# Reshaping an antibody Fv against a PqqD family protein

Our target is a PqqD family protein from Gammaproteobacteria: MTYINQKRKEVRTIQIEQELMLHDPAVHKVYVLNPTAVCVWDLCDGKHTIEQMVAAVSTQFDNTAQADISEDVQQTLDWFSEYGLLEKKGS

Our starting Fv, numbered sequentially along its heavy (H:) and light (L:) chains, is: VH: QVQLVESGGGLVKPGGSLRLSCVSSGFTFSKYDMSWVRQAPGGGLEWVANIDNKSAVRYYVDSVKGRFTSSRDNTKNSLFLQLNSLRAEDTGIYYCTREQDGLGNWGQGTLVTVSS VL: DVVLTQSPLSLPVILGQPASISCRSSQSLVDDDGDNQLNWFQQRPGQSPRRLIYKATNRDSGVPERFSGSGSGTDFTLEISRVEAEDVGIYYCMQSLNGNYTFGQGTKVEIK

Predicted structure:
Amino acid sequence: MTYINQKRKEVRTIQIEQELMLHDPAVHKVYVLNPTAVCVWDLCDGKHTIEQMVAAVSTQFDNTAQADISEDVQQTLDWFSEYGLLEKKGS
Amino acid sequence: QVQLVESGGGLVKPGGSLRLSCVSSGFTFSKYDMSWVRQAPGGGLEWVANIDNKSAVRYYVDSVKGRFTSSRDNTKNSLFLQLNSLRAEDTGIYYCTREQDGLGNWGQGTLVTVSS
Amino acid sequence: DVVLTQSPLSLPVILGQPASISCRSSQSLVDDDGDNQLNWFQQRPGQSPRRLIYKATNRDSGVPERFSGSGSGTDFTLEISRVEAEDVGIYYCMQSLNGNYTFGQGTKVEIK
């Protein structure tokens, strides 16, 4: 079974300057994403591959080390999954 | 040996501010997520804030939303918690904790007292 | 919210005898890997909490063998096989499912 990198519908968002605040009312918690994590989050629509997310981050931010960007994107997705911010569909 | 040393607690009036610090040693600070846990006078424990090792995602419990801000300086092995708009219910001992399959290591804590 | 209920809240114990503390969760603590995300902490008088057990059954480094964790799903137990004087303090369970930590209310252990 495979996780789908898709935002949970219940998560509410508020833009705060260059960062994004996520509110998960189910667990009464708030998460604040830095600009790179916002880029990854915006692509969590169930239609983008990890490779496409890496490309987007590389394009929008300094892309001097491709392997580092790939690790950063994967780590960010792992955090979203751990915090329950993504859909668990048929994994 | 893992060490976490908190400082910056004190007595403050409601509406006031404090800045808590945690200096770490004995591990590679930049590889670990860190948390703040507070303990109320009655003994209850509450996980109030978390920050990942790259500061990409910062977490806060709803009760401190918009009032508390966590940050870190990996070059100084230091974790910070800015406490603003303090209320009496924020009174407690604040612990710096290292994430390792849960809250694996704890500092000694720093006391925050919010009282008129 | 995941609510953890400990029992008993106060536990008078006799040196050399076994002791047991229960933690019940309002929902299953089994994660996607099949691990039970339940932790146990000890807080001795005047000290900060110390982790004893993680993932329900794993003893943390340096924790004496007299401490053991058991249980799964929603019901968990911390056992002390032979109580020693230094075991006085407050014991907390904590759930760590989905990176959302909540604590039980604590069990005060004191020597009779």

Every structure and binding effect here is a computed prediction rather than a measurement.

## Trial 1: L:Tyr101Pro

We begin in CDR-L3 with L:Tyr101Pro, and the predicted interface is plausibly more stable. Neither residue touches the target steadily. Elsewhere, H:Tyr59 gains packing against Tyr83 (target residues carry no prefix), while hydrogen bonds from H:Asn50 to Tyr83 and H:Tyr59 to Lys29 disappear. These contacts do not clearly explain the gain. This design becomes our template, the best so far, on which we make the next swap.

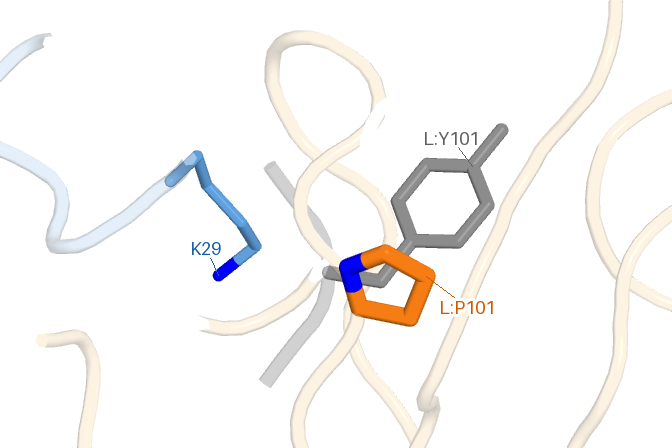
L:Tyr101Pro near Lys29, with the old side chain gray, the new one orange and the target blue. Only one of the repeated predictions is pictured each time, with dashes for its possible hydrogen bonds; the text goes by what most predictions agree on, which may be fewer bonds.

## Trial 2: H:Asn53His

After H:Asn53His, in CDR-H2, predicted affinity is essentially unchanged. Asparagine only grazes Trp79, whereas the histidine ring rests against Gln75 and Trp79. Extra contact, then, need not bring a benefit, and we keep the template.

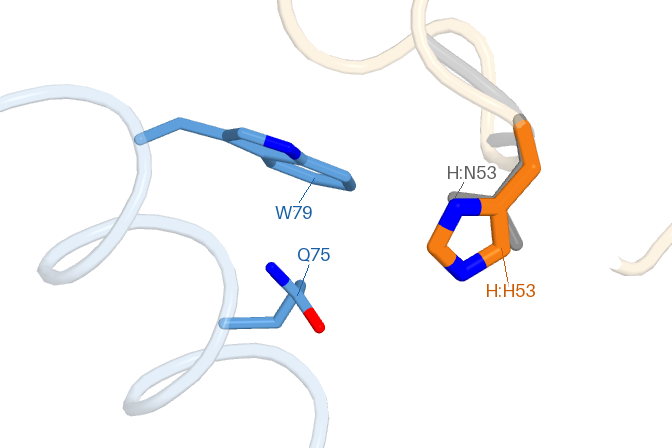
H:Asn53His beside the target's Gln75 and Trp79.

## Trial 3: H:Arg58Met

Per the model, H:Arg58Met in CDR-H2 probably impairs recognition. Arginine pairs its backbone with Val32 on a target strand, packs against that residue and forms a salt bridge with Glu19. Methionine preserves the Val32 contacts but has no charge, so the missing bridge is the likely cost. Arginine stays.

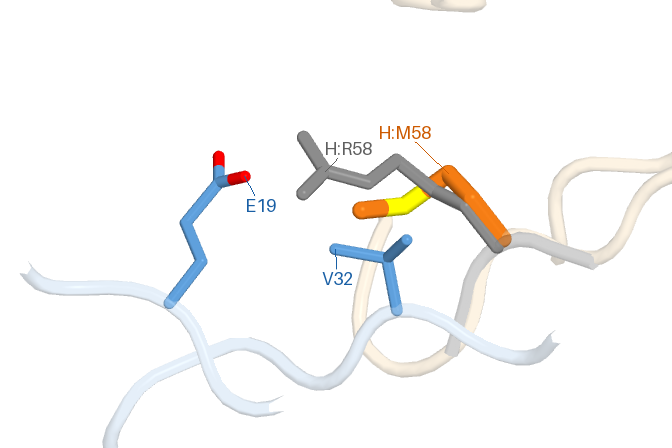
H:Arg58Met with the target's Glu19 and Val32.

## Trial 4: L:Asn98Leu

With L:Asn98Leu, in CDR-L3, predicted binding worsens. Asparagine brushes Glu82 and Tyr83. Leucine may be a poor neighbour for a carboxylate, but the variant cannot be placed reliably, so we have no contacts to confirm that. We set it aside.

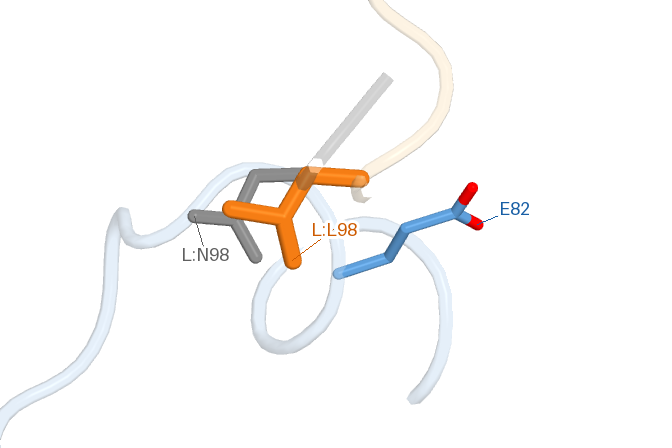
L:Asn98Leu near the target's Glu82.

## Trial 5: L:Gly99Lys

Next door we try L:Gly99Lys, and the modelled hold on the target is tighter. Glycine scarcely reaches Glu82. Lysine lies against Glu82 and Tyr83 on a target helix and makes a salt bridge with the glutamate. That reach and complementary charge probably outweigh the loss of L:Asn100's hydrogen bond to Lys29. The swap joins the template.

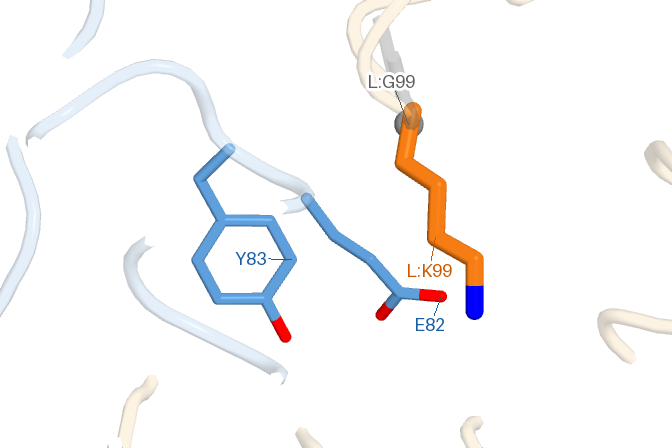
L:Gly99Lys with the target's Glu82 and Tyr83.

## Trial 6: H:Asp52Lys

In the presence of H:Asp52Lys, in CDR-H2, computed binding appears greatly diminished. Aspartate sits against Trp79, while the lysine variant yields no dependable bound structure. Greater length or reversed charge could disturb the loop, though we cannot tell which. The template stands.

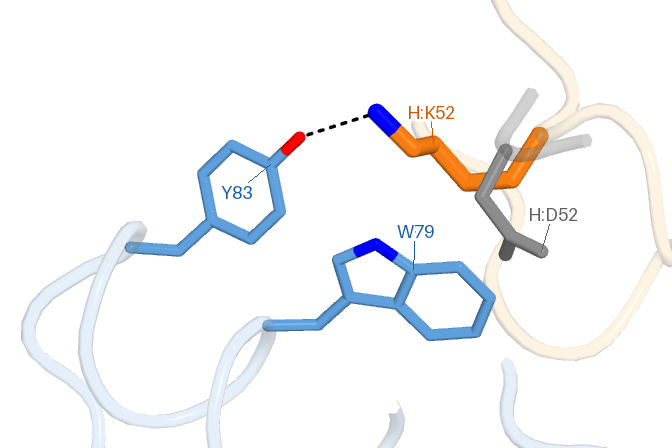
H:Asp52Lys near the target's Trp79 and Tyr83.

## Trial 7: H:Asp33Phe, H:Lys54Arg and L:Asn100His

After H:Asp33Phe, H:Lys54Arg and L:Asn100His together, the predicted interface is plausibly far less stable. In CDR-H1, phenylalanine presses on Trp79, which aspartate only skimmed. In CDR-L3, histidine keeps the Lys29 and Tyr31 contacts and adds Tyr83. In CDR-H2, arginine retains lysine's salt bridge to Asp72 but loses Gln75 and Trp79.

Other contacts shift too: L:Asp1 gains a salt bridge to Lys29, for example, while H:Trp47 leaves it. We cannot assign blame from this trial alone, and we keep none of these swaps.

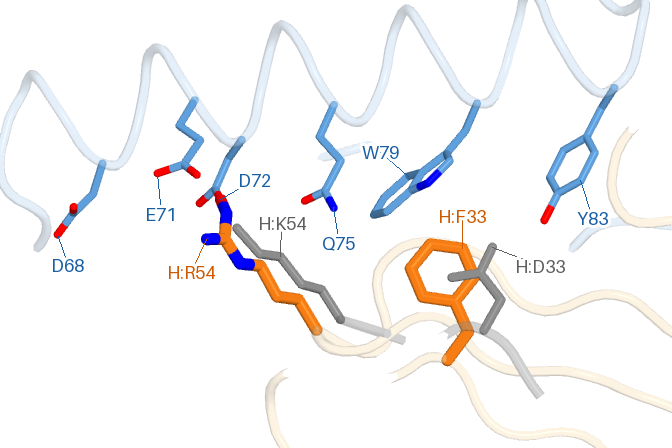
H:Lys54Arg and H:Asp33Phe among target residues including Asp72, Gln75, Trp79 and Tyr83.

## Trial 8: H:Val57Ile

Expected affinity after H:Val57Ile, in CDR-H2, is about the same. Valine meets a hydrophobic patch formed by Tyr31, Leu33 and Tyr83. Isoleucine, one carbon larger, reaches Trp79 and Phe80 but gives up Leu33. Meanwhile H:Lys54 leaves Trp79, and L:Asn100 moves its hydrogen bond from Tyr31 to Lys29. Gains and losses may cancel, and the template keeps valine.

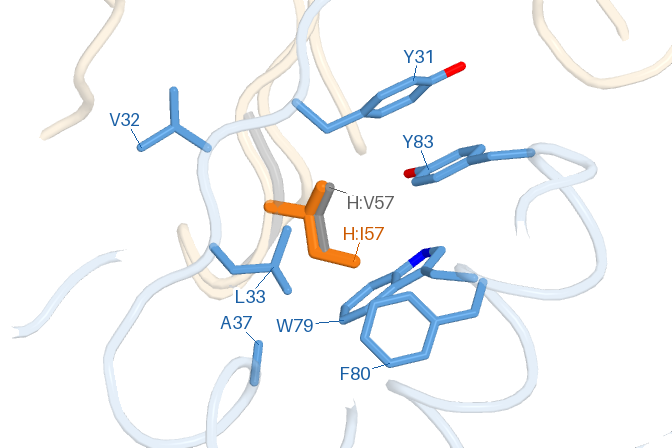
H:Val57Ile among target residues including Tyr31, Leu33, Trp79, Phe80 and Tyr83.

## Trial 9: H:Asn53Leu, H:Ser55Leu and H:Arg58Lys

According to the model, combining H:Asn53Leu, H:Ser55Leu and H:Arg58Lys probably impairs recognition severely. In the current template, H:Asn53 hydrogen-bonds to Gln75, H:Ser55 lightly touches Asn34, and H:Arg58 engages Glu19 and Val32. The variant has no trustworthy placement. Lysine may fail to reproduce arginine's reach, but either leucine could also be responsible. We discard the set.

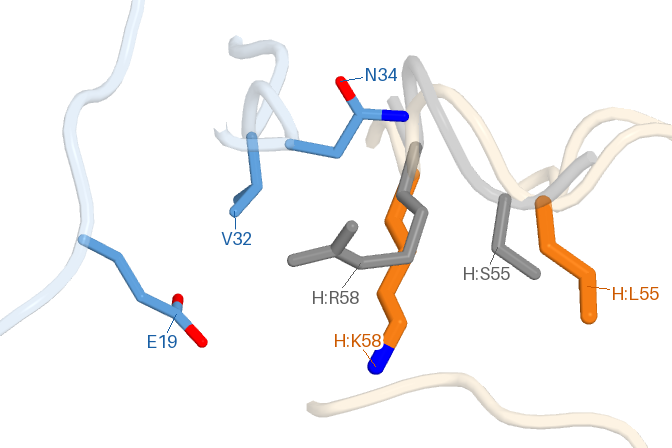
H:Arg58Lys and H:Ser55Leu with the target's Glu19, Val32 and Asn34.

## Trial 10: H:Lys54Arg

With H:Lys54Arg alone, predicted binding worsens sharply. Lysine bridges to Asp72, hydrogen-bonds to Gln75 and lies along Gln75 and Trp79. Arginine keeps Gln75 and adds a hydrogen bond to Thr76, but loses Asp72 and Trp79. H:Ala56 also leaves Trp79, and H:Asp62 loses its bond to His23.

This swap could account for trial 7. Notice that the salt bridge survives there, while this position loses Trp79 both times. Lysine's shape therefore seems to matter beyond its charge, and we retain it.

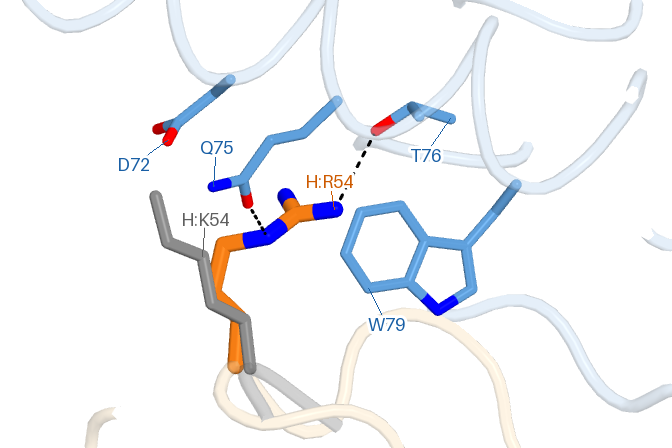
H:Lys54Arg with the target's Asp72, Gln75, Thr76 and Trp79.

## Trial 11: H:Asp52Glu, H:Asn53Gln and L:Lys99Arg

Now we make H:Asp52Glu, H:Asn53Gln and L:Lys99Arg, and the computed hold is much looser. The original residues contact Trp79, Gln75 and the Glu82–Tyr83 pair, respectively; where their replacements sit is uncertain. Each swap preserves chemical character while lengthening the side chain, which suggests that size matters at one or more of these sites. We keep the template.

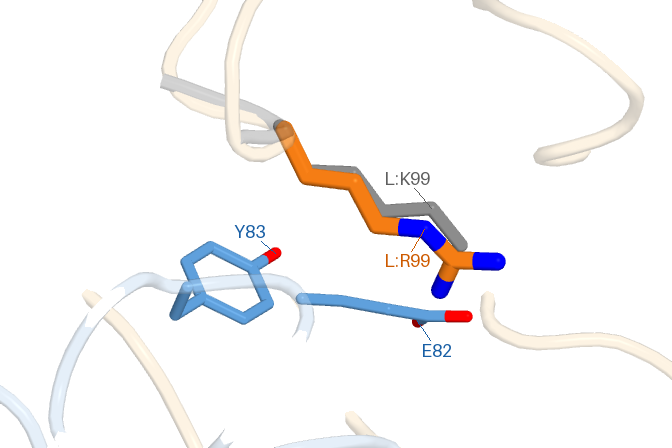
L:Lys99Arg beside the target's Glu82 and Tyr83.

## Trial 12: H:Asp52Val, H:Val57Ile and L:Asn100Thr

With H:Asp52Val, H:Val57Ile and L:Asn100Thr present, modelled binding appears strongly diminished. H:Val52 still meets Trp79, and H:Ile57 adds Trp79 and Phe80, but H:Lys54 and H:Ala56 both lose the tryptophan. L:Thr100 stays against Lys29 without asparagine's hydrogen bond to Tyr31. Since isoleucine alone is neutral, suspicion falls on the other swaps or on the combination. Nothing carries forward.

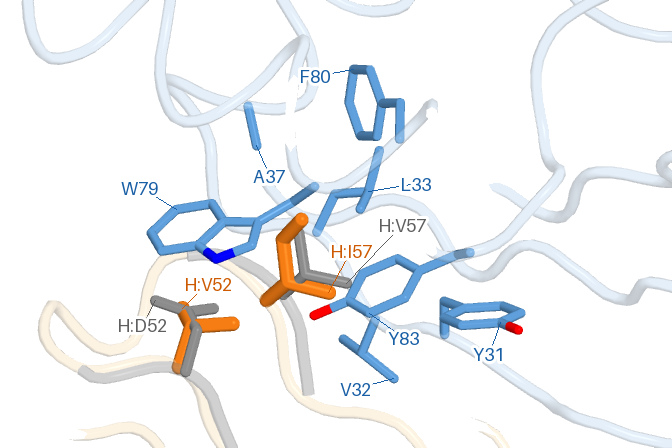
H:Val57Ile and H:Asp52Val among target residues including Tyr31, Leu33, Trp79 and Phe80.

## Trial 13: L:Pro101Ser

After L:Pro101Ser, the predicted interface is plausibly as stable as before. Again, neither residue makes lasting contact with the target. Because serine does about as well, the gain in trial 1 may owe more to removing bulky tyrosine than to proline's rigidity. Proline remains in the template.

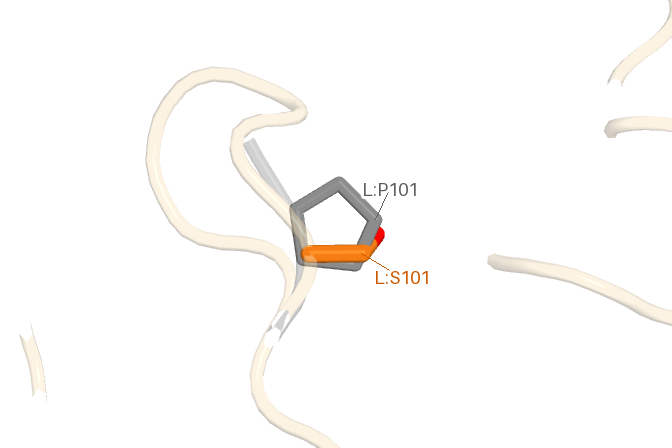
L:Pro101Ser, with no target residue close enough to draw.

## Trial 14: H:Arg58Gly

Predicted affinity after H:Arg58Gly is greatly reduced. No reliable complex emerges, so we must reason from chemistry. Like methionine, glycine cannot bridge to Glu19. It also removes side-chain packing against Val32 and may loosen the paired backbone, which could explain the larger penalty. We keep arginine.

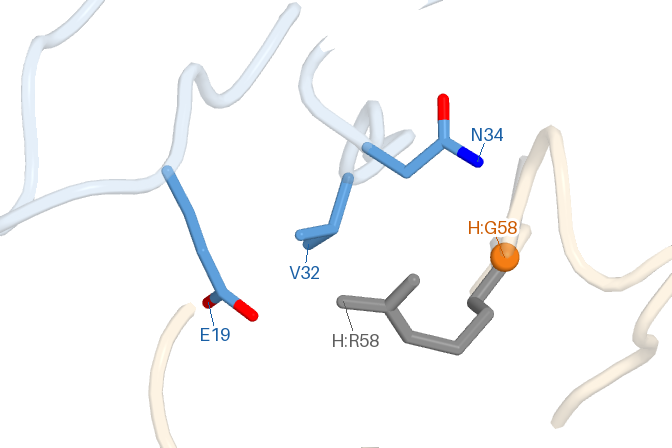
H:Arg58Gly near the target's Glu19, Val32 and Asn34.

## Trial 15: H:Asn53Leu, H:Val57Ile and H:Tyr59Pro

Per the model, H:Asn53Leu, H:Val57Ile and H:Tyr59Pro together probably enhance recognition greatly. Leucine trades a hydrogen bond to Gln75 for packing against Trp79. Isoleucine keeps valine's partners and adds Trp79 and Phe80. Proline touches Tyr31 and Tyr83, as tyrosine did. Around them, H:Asn50 regains its bond to Tyr83, H:Tyr60 meets Val32 and H:Asp62 meets Lys29, although L:Asn100 loses its bond to Tyr31.

Perhaps compact, rigid proline lets CDR-H2 settle while the aliphatic side chains cover the aromatic patch. But isoleucine alone is neutral, and the other swaps are not tested singly, so the credit belongs to the set. All three enter the template.

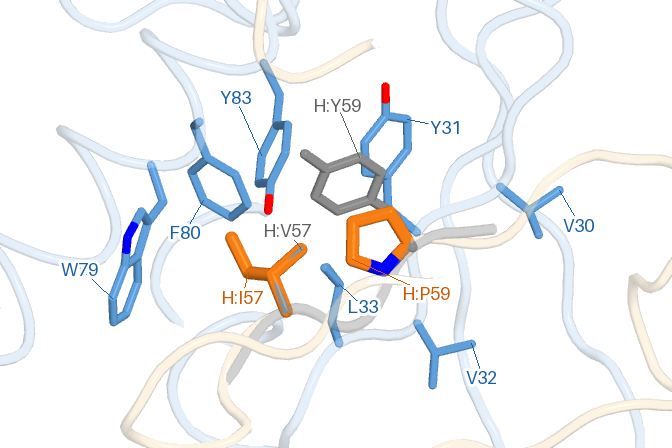
H:Val57Ile and H:Tyr59Pro among target residues including Tyr31, Leu33, Trp79, Phe80 and Tyr83.

## Trial 16: H:Ile57Tyr

With H:Ile57Tyr, computed binding worsens dramatically. Isoleucine nestles among Tyr31, Leu33, Trp79, Phe80 and Tyr83, whereas the tyrosine variant cannot be positioned with confidence. A site that accepts valine and isoleucine probably lacks room for a large ring with a polar tip. Isoleucine stays.

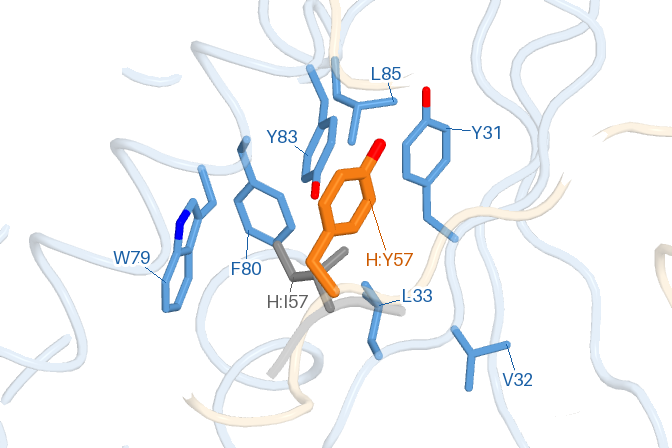
H:Ile57Tyr laid onto the template's pose, among target residues including Tyr31, Leu33, Trp79, Phe80 and Tyr83.

## What this target wants

The best design comes from trial 15 and carries H:Asn53Leu, H:Val57Ile, H:Tyr59Pro, L:Gly99Lys and L:Tyr101Pro. Its interface is modelled with confidence, and it is predicted to bind far better than our starting Fv.

Here is its sequence: VH: QVQLVESGGGLVKPGGSLRLSCVSSGFTFSKYDMSWVRQAPGGGLEWVANIDLKSAIRPYVDSVKGRFTSSRDNTKNSLFLQLNSLRAEDTGIYYCTREQDGLGNWGQGTLVTVSS VL: DVVLTQSPLSLPVILGQPASISCRSSQSLVDDDGDNQLNWFQQRPGQSPRRLIYKATNRDSGVPERFSGSGSGTDFTLEISRVEAEDVGIYYCMQSLNKNPTFGQGTKVEIK

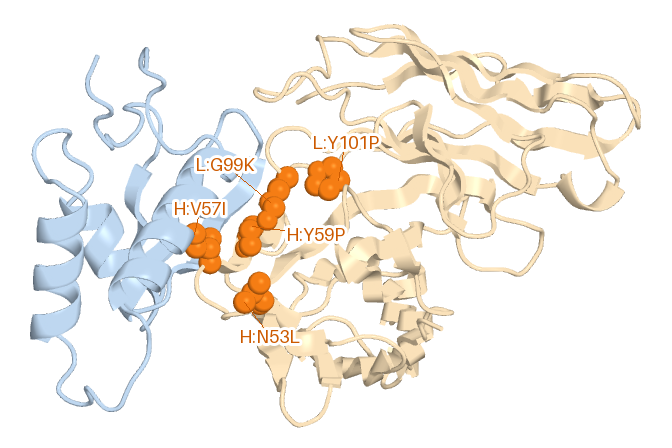
The final complex, with the target pale blue, the binder pale orange and side chains that differ from the start as orange spheres.

The predictions favor an interface built around CDR-H2 and the adjoining framework. The backbones of H:Ala56, H:Arg58, H:Tyr60 and H:Asp62 pair with Asn34, Val32, Val30 and His28, respectively. Over the aromatic patch of Tyr31, Trp79, Phe80 and Tyr83, the preferred side chains are aliphatic: H:Leu53, H:Ile57 and H:Pro59, taken together.

Around that core, the predictions favor positive charges facing the target's acids: H:Arg58 at Glu19, H:Lys54 at Asp72 and L:Lys99 at Glu82. They also favor keeping the short, polar H:Asp52 and L:Asn98, with a small residue at L:101.

They argue against a bulky ring at H:57, an uncharged residue at H:58, lysine at H:52 and leucine at L:98. Even arginine for lysine at H:54 is costly in the model, so match each site's shape as well as its charge.